# Minibinder design against TsaE

The binder in this work covered an exposed β-strand, its flanking loops and part of a nearby helix on TsaE, a tRNA threonylcarbamoyladenosine biosynthesis protein from an unclassified member of candidate division Zixibacteria.

Target sequence: MNRISHSEKDTFDFGHDFASRLSANDFIGLYGELGAGKTAFTRGLCRGLGCLVEAHSPTYNIVNIYPGRIEVVHIDLYRIENDLDEIGWTDLIDSGRVVIVEWAEKAKKELPNKRFDVFFAVIDENQRQIRIEQINDFGN

Starting minibinder, 63 residues: MSKKYELKVKKFKINGDRWASVEVWEIDLKTGKRHVVIAYITPEEDMDEYVKEFEEYIEEVEQ

Computed backbone of the complex, before any changes:
């Protein structure tokens, strides 16, 4: 799935539409530079999952859990280097909630084999390319 | 009547920096089972803002 977004609202709407494909325990990794639209997409996703509170990206929080029709764990790894155990990563990603991880590349080998990866690229000041891949790795 | 909500605050360090987990727990009064419905892991200096916000949330859901 590949889309060009022309605004923050367009990115939000894409996240909202994508939420219809998600179920409890699904894991979504978000990849892209600061300002590429990860937070707007997440807000749309959370709205589509029926979150009872508005999903914010407080730049300073690491973990937010949101109540709703489908509960959400929102993790931002921007400030994390090697500290996944200290935030309770294992329990967070295996909690029966939809898990959304910003800066997911920092989790490296800790990413679940079954997940969605969402890549954000800045095209210009108003346009973003958003690409969603479904990952089903089979370990050998 | 069947649900109770509790606020919990936990403090901890990551790489020498002070953090807080501000949590709202939902408790099923019939079974005693409990789970987290809202939680923010935030810099300790910001925790009071979320304590206030979550106290307001609990008041709303228990009405």
């Amino acid at each position: 799935m590949n889309r060009i977004s022309h605004s923050e609202k367009d990115t939000f709407d894409f996240g909202h539409d994508f939420a219809s494909r998600l179920s409890a325990n699904d894991f979504i990794g978000l990849y892209g530079e600061l300002g590429a639209g990860k937070t707007a997409f997440t807000r749309g996703l959370c709205r589509g999952l029926g979150c009872l509170v508005e999903a914010h990206s407080p730049t300073y929080n690491i973990v937010n859990i949101y109540p709703g029709r489908i509960e959400v764990v929102h993790i931002d790894l921007y400030r994390i280097e090697n500290d996944l155990d200290e935030i309770g990563w294992t329990d967070l990603i295996d909690s029966g909630r939809v898990v959304i991880v910003e800066w997911a590349e920092k989790a490296k080998k800790e990413l679940p084999n079954k997940r969605f990866d969402v890549f954000f690229a800045v095209i210009d000041e108003n346009q973003r390319q958003i690409r969603i891949e479904q990952i089903n790795d089979f370990g050998n | 009547m069947s649900k109770k909500y509790e606020l919990k605050v936990k403090k901890f360090k990551i790489n020498g920096d002070r953090w807080a987990s501000v949590e709202v727990w939902e408790i099923d009064l019939k079974t005693g089972k409990r789970h987290v419905v809202i939680a923010y892991i935030t810099p300790e200096e910001d925790m009071d803002e979320y304590v206030k916000e979550f106290e307001e949330y609990i008041e709303e859901v228990e009405q």

All structures and binding outcomes here were predicted by computer, not measured. A script chose the changes and applied them to the parent, meaning the best design so far. The starting design had no reliable placement on the target, so its contacts were unknown.

## H35S + I41V + P43S + Y57F

This design changed His35, Ile41 and Pro43 in the binder's third strand and Tyr57 in its helix. The modelled interaction got weaker. Placement remained uncertain, and no single change could be blamed.

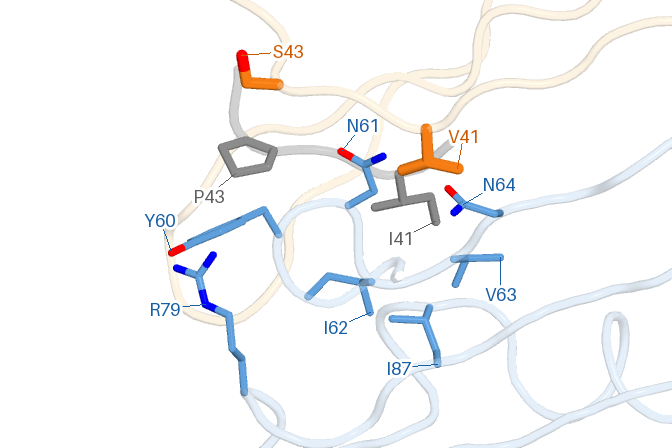
I41V and P43S with target Tyr60 to Asn64, Arg79 and Ile87, showing old side chains in gray, new ones in orange and target residues in blue. Only one of the repeated predictions is pictured each time, with dashes for its possible hydrogen bonds; the text goes by what most predictions agree on, which may be fewer bonds.

## V36A

Binder Val36, in the third strand, was trimmed to alanine. The change was expected to hurt. No dependable contacts emerged to explain it, although alanine generally suits a strand less well than valine.

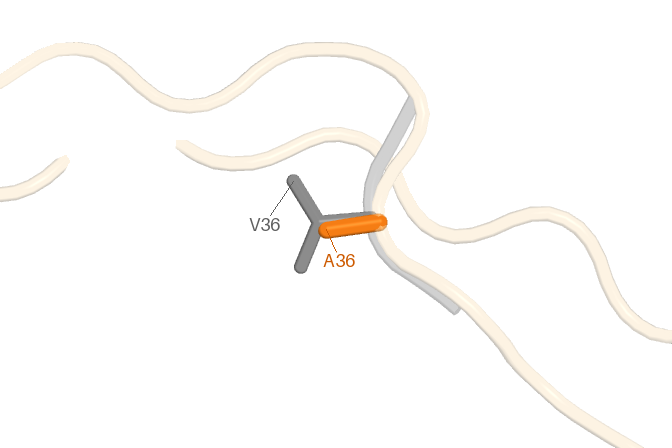
V36A, with the old binder overlaid on the new pose and no target residue near enough to draw.

## I41R

Arginine replaced binder Ile41, putting a long, charged side chain at a hydrophobic strand position. This weakened the modelled interaction. The binding mode stayed unresolved and offered no explanation.

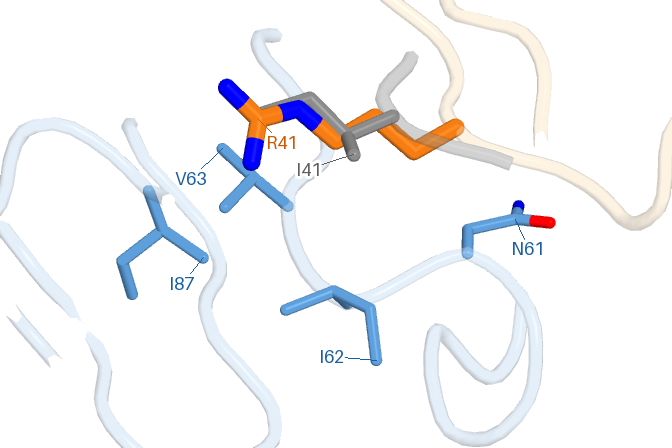
I41R beside target Asn61, Ile62, Val63 and Ile87.

## A39S + I41V

In the binder's third strand, Ala39 gained a hydroxyl and Ile41 lost a carbon. The pair was expected to hurt. Without a settled pose, the cause was unclear.

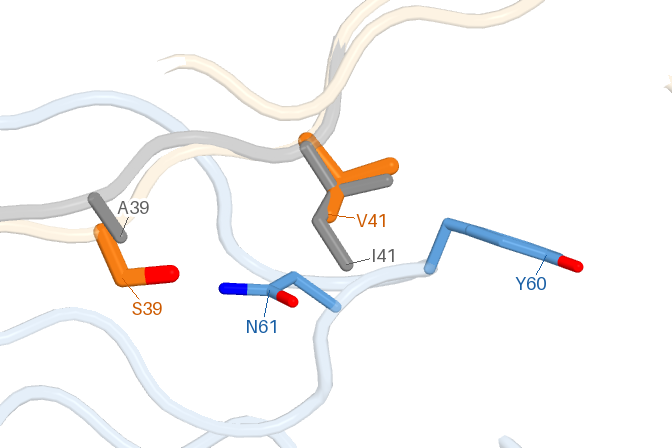
A39S and I41V near target Tyr60 and Asn61, with the old binder overlaid on the new pose.

## I38Y + Y57L

An aromatic ring was added at binder Ile38 in the third strand and removed at Tyr57 in the helix. The modelled interaction became weaker, with no trustworthy contacts to say why.

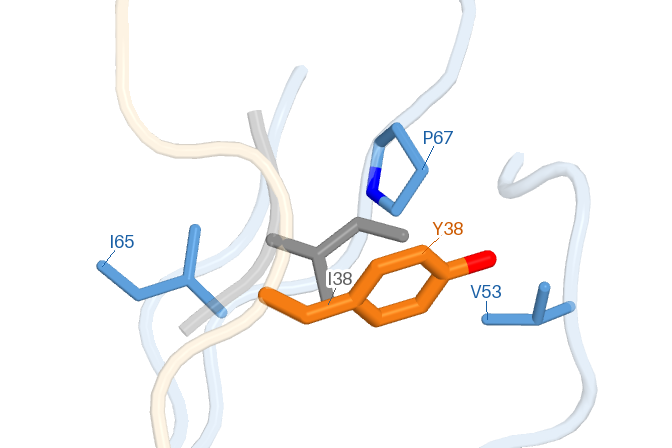
I38Y beside target Val53, Ile65 and Pro67.

## I14N

Ile14, in the binder's first strand, became a polar asparagine. This was expected to hurt. Lost hydrophobic surface may have mattered, but the placement was too uncertain to tell.

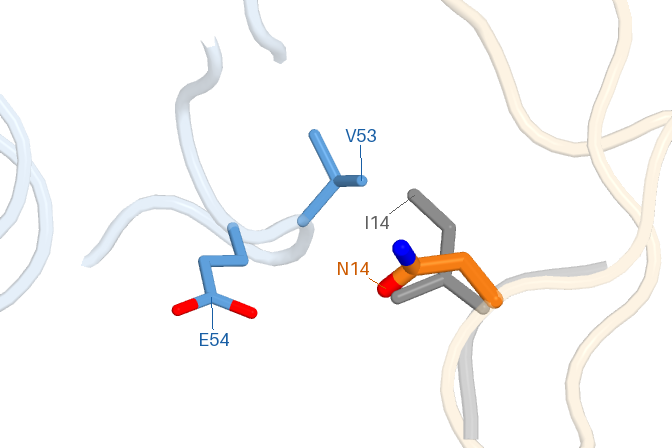
I14N near target Val53 and Glu54, with the old binder overlaid on the new pose.

## D46Y

Tyrosine replaced Asp46 in the binder's helix. The modelled interaction got stronger, and this design became the parent.

A defined pose appeared, with the binder's third strand paired along the target strand and its new Tyr46 resting against target Tyr60. An aromatic ring probably made a better neighbour for that tyrosine than a small, charged carboxylate had.

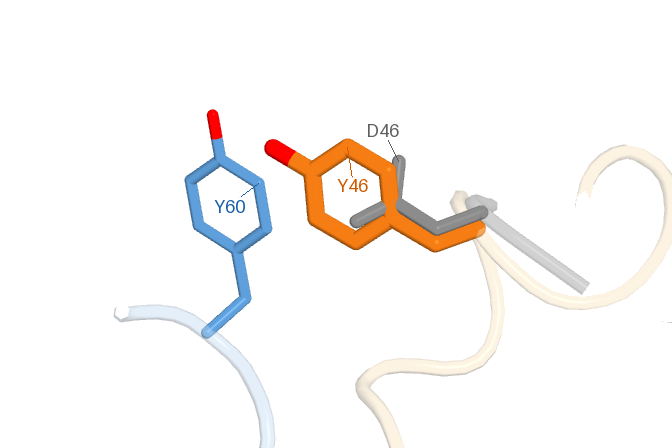
D46Y beside target Tyr60.

## K13D + H35Y + V36A + Y46W

In the parent, Lys13 grazed target Glu86, His35 hydrogen-bonded to target Glu71, the Val36 backbone bonded to target Arg97, and Tyr46 lay against target Tyr60. Changing all four was expected to hurt badly. The defined pose was lost, perhaps because several anchors were disturbed at once.

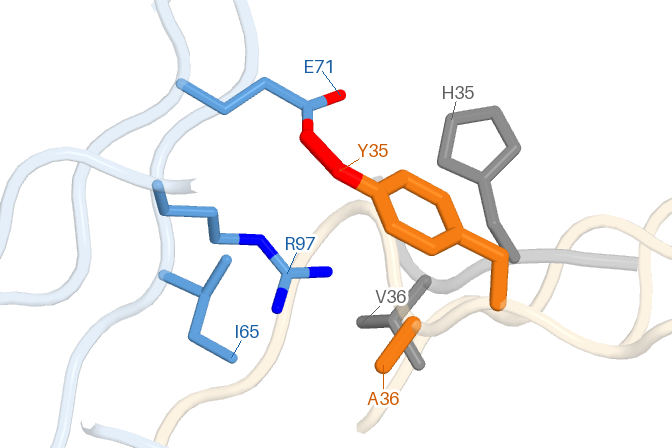
H35Y and V36A with target Ile65, Glu71 and Arg97.

## Y40F + I41A + P43M + Y50Q

Binder Tyr40 had contacted target Asn64, Pro43 had met target Tyr60, and Tyr50 had brushed target Pro58 and Asn61. Binder Ile41 had paired its backbone with target Ile62 and Val63 while nestling against Val63 and Ile87.

The four changes left the modelled interaction much weaker and the placement unreliable. Stripping hydrophobic bulk from position 41 was a plausible cause, though it was not isolated.

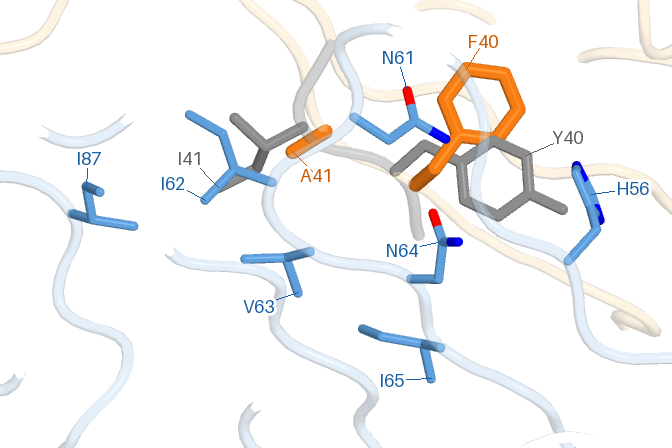
Y40F and I41A with target His56, Asn61 to Ile65, and Ile87.

## Y50H

Tyr50 in the binder's helix, only lightly touching target Pro58 and Asn61, became histidine. The modelled interaction grew much stronger, and the change was kept.

His50 merely skimmed target Tyr60 and Asn61, while binder Asn15 gained a hydrogen bond to target Asp83. The smaller polar ring may have let the binder settle better, but its own contacts did not explain so large a gain.

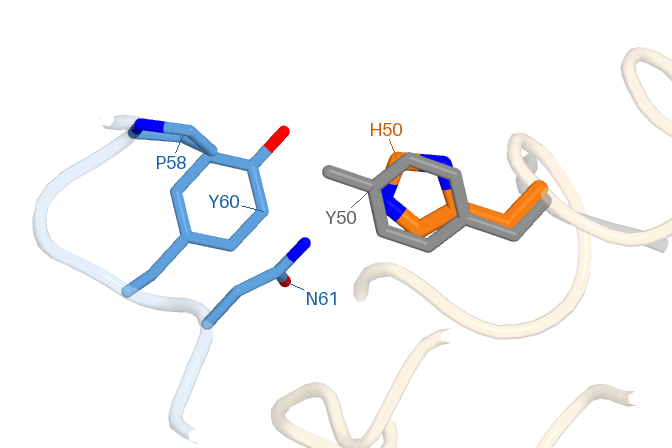
Y50H beside target Pro58, Tyr60 and Asn61.

## W19Y + I38L

Trp19, in the binder's second strand, had leaned on target Ile62 and Arg79, and binder Ile38 on target Val53 and Pro67. Replacing them with tyrosine and leucine was expected to help, and both changes were carried forward.

Tyr19 kept only target Ile62, Leu38 kept only target Pro67, and the bond from binder Asn15 to target Asp83 disappeared. These losses did not account for the improvement, and neither change could be credited alone.

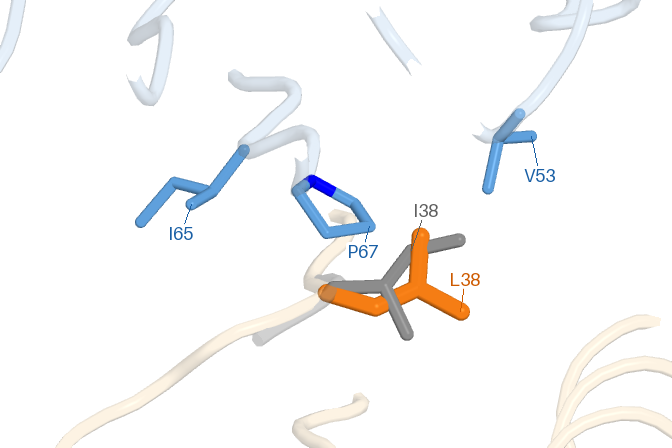
I38L with target Val53, Ile65 and Pro67.

## N15G

Glycine replaced Asn15, a binder loop residue in marginal contact with target Glu81 and Glu86. The modelled interaction weakened sharply.

The Gly15 backbone hydrogen-bonded to target Glu86, but binder Val36 lost its packing against target Ile65. Removing the polar side chain and loosening the loop may have shifted how the binder sat.

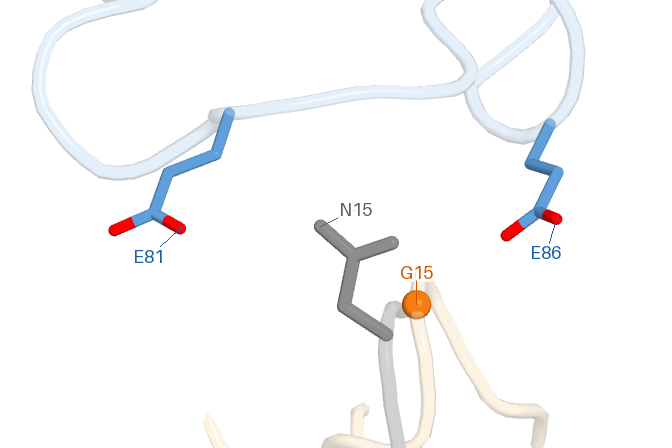
N15G beside target Glu81 and Glu86.

## F12L + D17E + A39G + E60R

Binder Phe12 had grazed target Glu86, while binder Asp17 and Glu60 had no consistent partners on the target. Binder Ala39 had met target Ile65 through both backbone pairing and packing. Together the changes were expected to help, giving a new parent.

Gly39 kept the backbone bond but gave up the packing, and contacts at the other three positions were unchanged. Elsewhere, binder Ile14 now packed against target Ile62 and Ile87, and binder Asn15 bonded to the backbone of target Arg79. A subtle repositioning probably helped, though no one change could be tied to it.

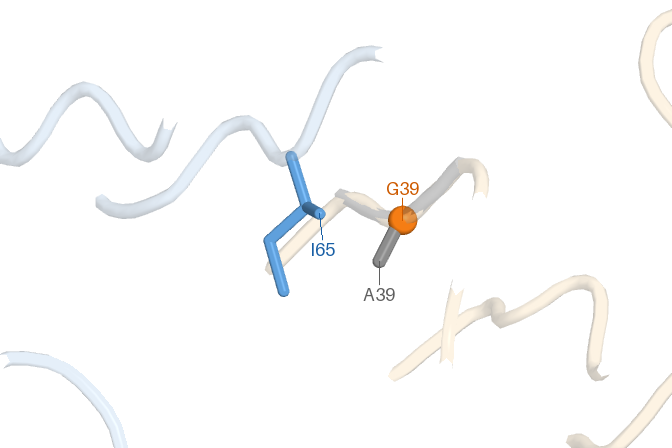
A39G beside target Ile65.

## V36M + I41V

Binder Val36 had rested on target Ile65, with a backbone bond to target Arg97, and the Ile41 side chain had reached target Val63 and Ile87. With methionine and valine in their places, the modelled interaction got weaker.

Met36 preserved its contacts, and binder His35 added packing against target Glu71. Val41 retained the backbone pairing but no longer reached target Ile87. That missing hydrophobic contact was the likeliest cost, although Met36 could have contributed.

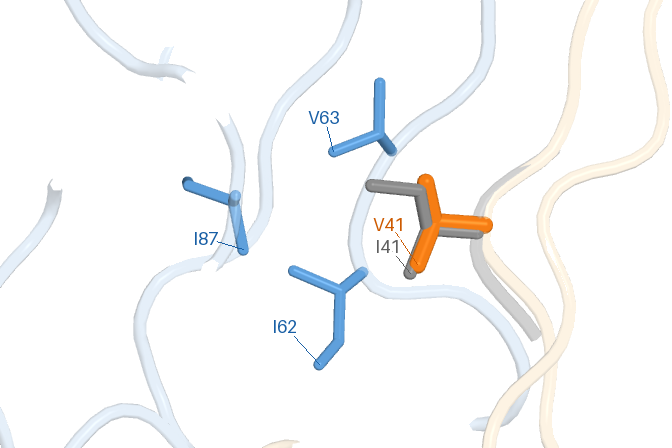
I41V with target Ile62, Val63 and Ile87.

## L38I + P43F

Binder Leu38, lying against target Pro67, reverted to isoleucine, and binder Pro43, against target Tyr60, became phenylalanine. This was expected to hurt greatly, and no reliable pose remained.

Earlier parents had held a defined pose with Ile38, so suspicion fell on exchanging the compact, rigid proline for a bulky ring. That change was not tested alone.

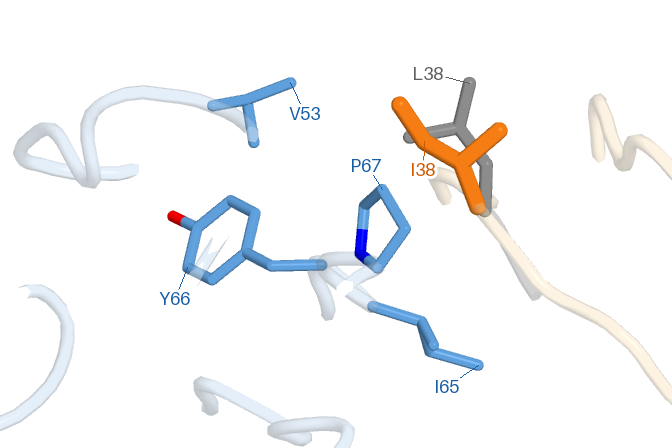
L38I with target Val53, Ile65, Tyr66 and Pro67.

## N15L + Y19A + L38R + Y40L

Binder Asn15 had engaged target Arg79, Glu81 and Glu86. Binder Tyr19 had covered target Ile62, Leu38 had touched target Pro67, and Tyr40 had spanned target Pro58, Asn61 and Asn64. After all four were changed, the modelled interaction was far weaker.

The binder lost its clear placement. Removing an amide and two aromatic rings while adding charge at a nonpolar contact offered several possible causes.

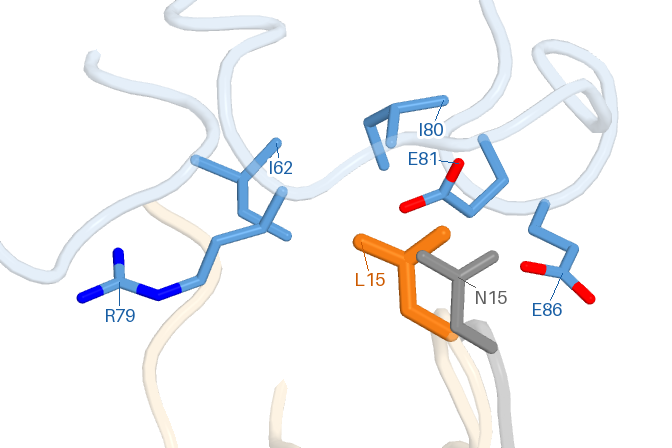
N15L with target Ile62, Arg79, Ile80, Glu81 and Glu86, the variant overlaid on the parent's pose.

## P43D + Y46R

Binder Pro43 and Tyr46, both against target Tyr60, became charged residues. The pair was expected to hurt.

Asp43 formed a salt bridge with target Arg79, and binder Ile14 traded target Ile62 for Glu86. Arg46 hardly reached target Tyr60, and hydrogen bonds were lost from binder His50 to that tyrosine and from binder Asn15 to the target Arg79 backbone. The new charge pair apparently could not repay these losses.

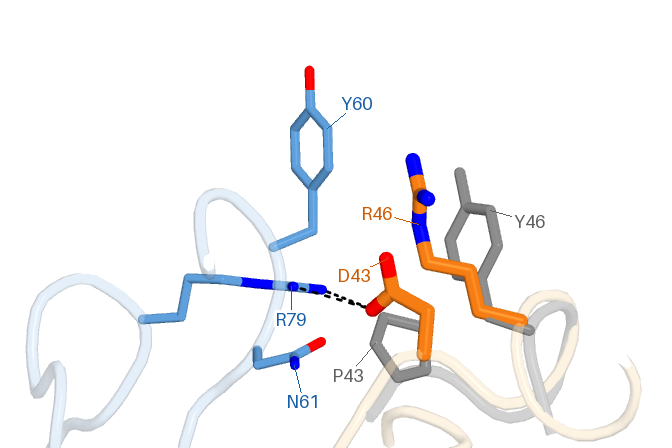
P43D and Y46R with target Tyr60, Asn61 and Arg79.

## F12L + D17E + W19Y + I38L + A39G + D46Y + Y50H + E60R

The best design carried these eight changes. Its interface was confidently modelled, and its predicted interaction was far stronger than that of the starting design.

Final sequence: MSKKYELKVKKLKINGERYASVEVWEIDLKTGKRHVVLGYITPEEYMDEHVKEFEEYIERVEQ

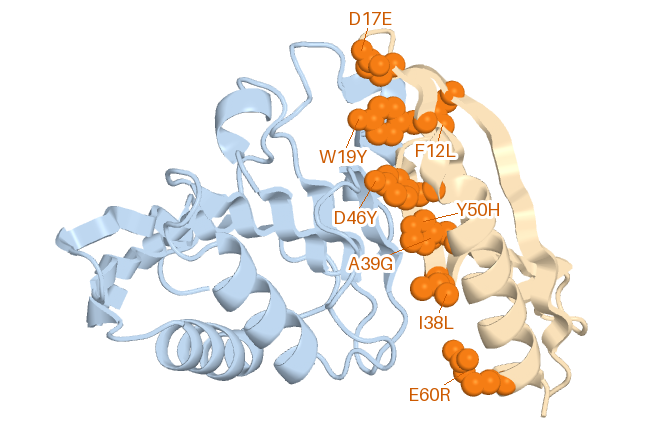
The final complex, with the target pale blue, the binder pale orange and side chains that differ from the start as orange spheres.

## What the predictions favored

The predictions favored a binder strand paired with the target's, joining the backbone of binder Gly39 to target Ile65 and that of binder Ile41 to target Ile62 and Val63. Position 41 appeared to need a hydrophobic side chain long enough to reach target Ile87. On the same binder strand, aliphatic Val36 and Leu38 covered target Ile65 and Pro67, aromatic Tyr40 added broad packing, and polar His35 and Thr42 bonded to target Glu71 and Asn61, respectively.

Around target Tyr60, the favored binder residues were a compact proline at 43, tyrosine at 46 and histidine at 50, the last two supported by single changes. In the final design, His50 hydrogen-bonded to target Tyr60 and lay against target Pro58. Target Ile62 was covered by the binder's hydrophobic Ile14 and aromatic Tyr19, while binder Asn15 supplied an amide for the target Arg79 backbone.

The predictions argued against glycine at binder position 15 and, in the uncertainly placed starting design, against asparagine at 14, alanine at 36 and arginine at 41. Combined changes suggested, less firmly, avoiding shorter side chains at 41, bulk at 43, and charged residues in place of the rings around target Tyr60.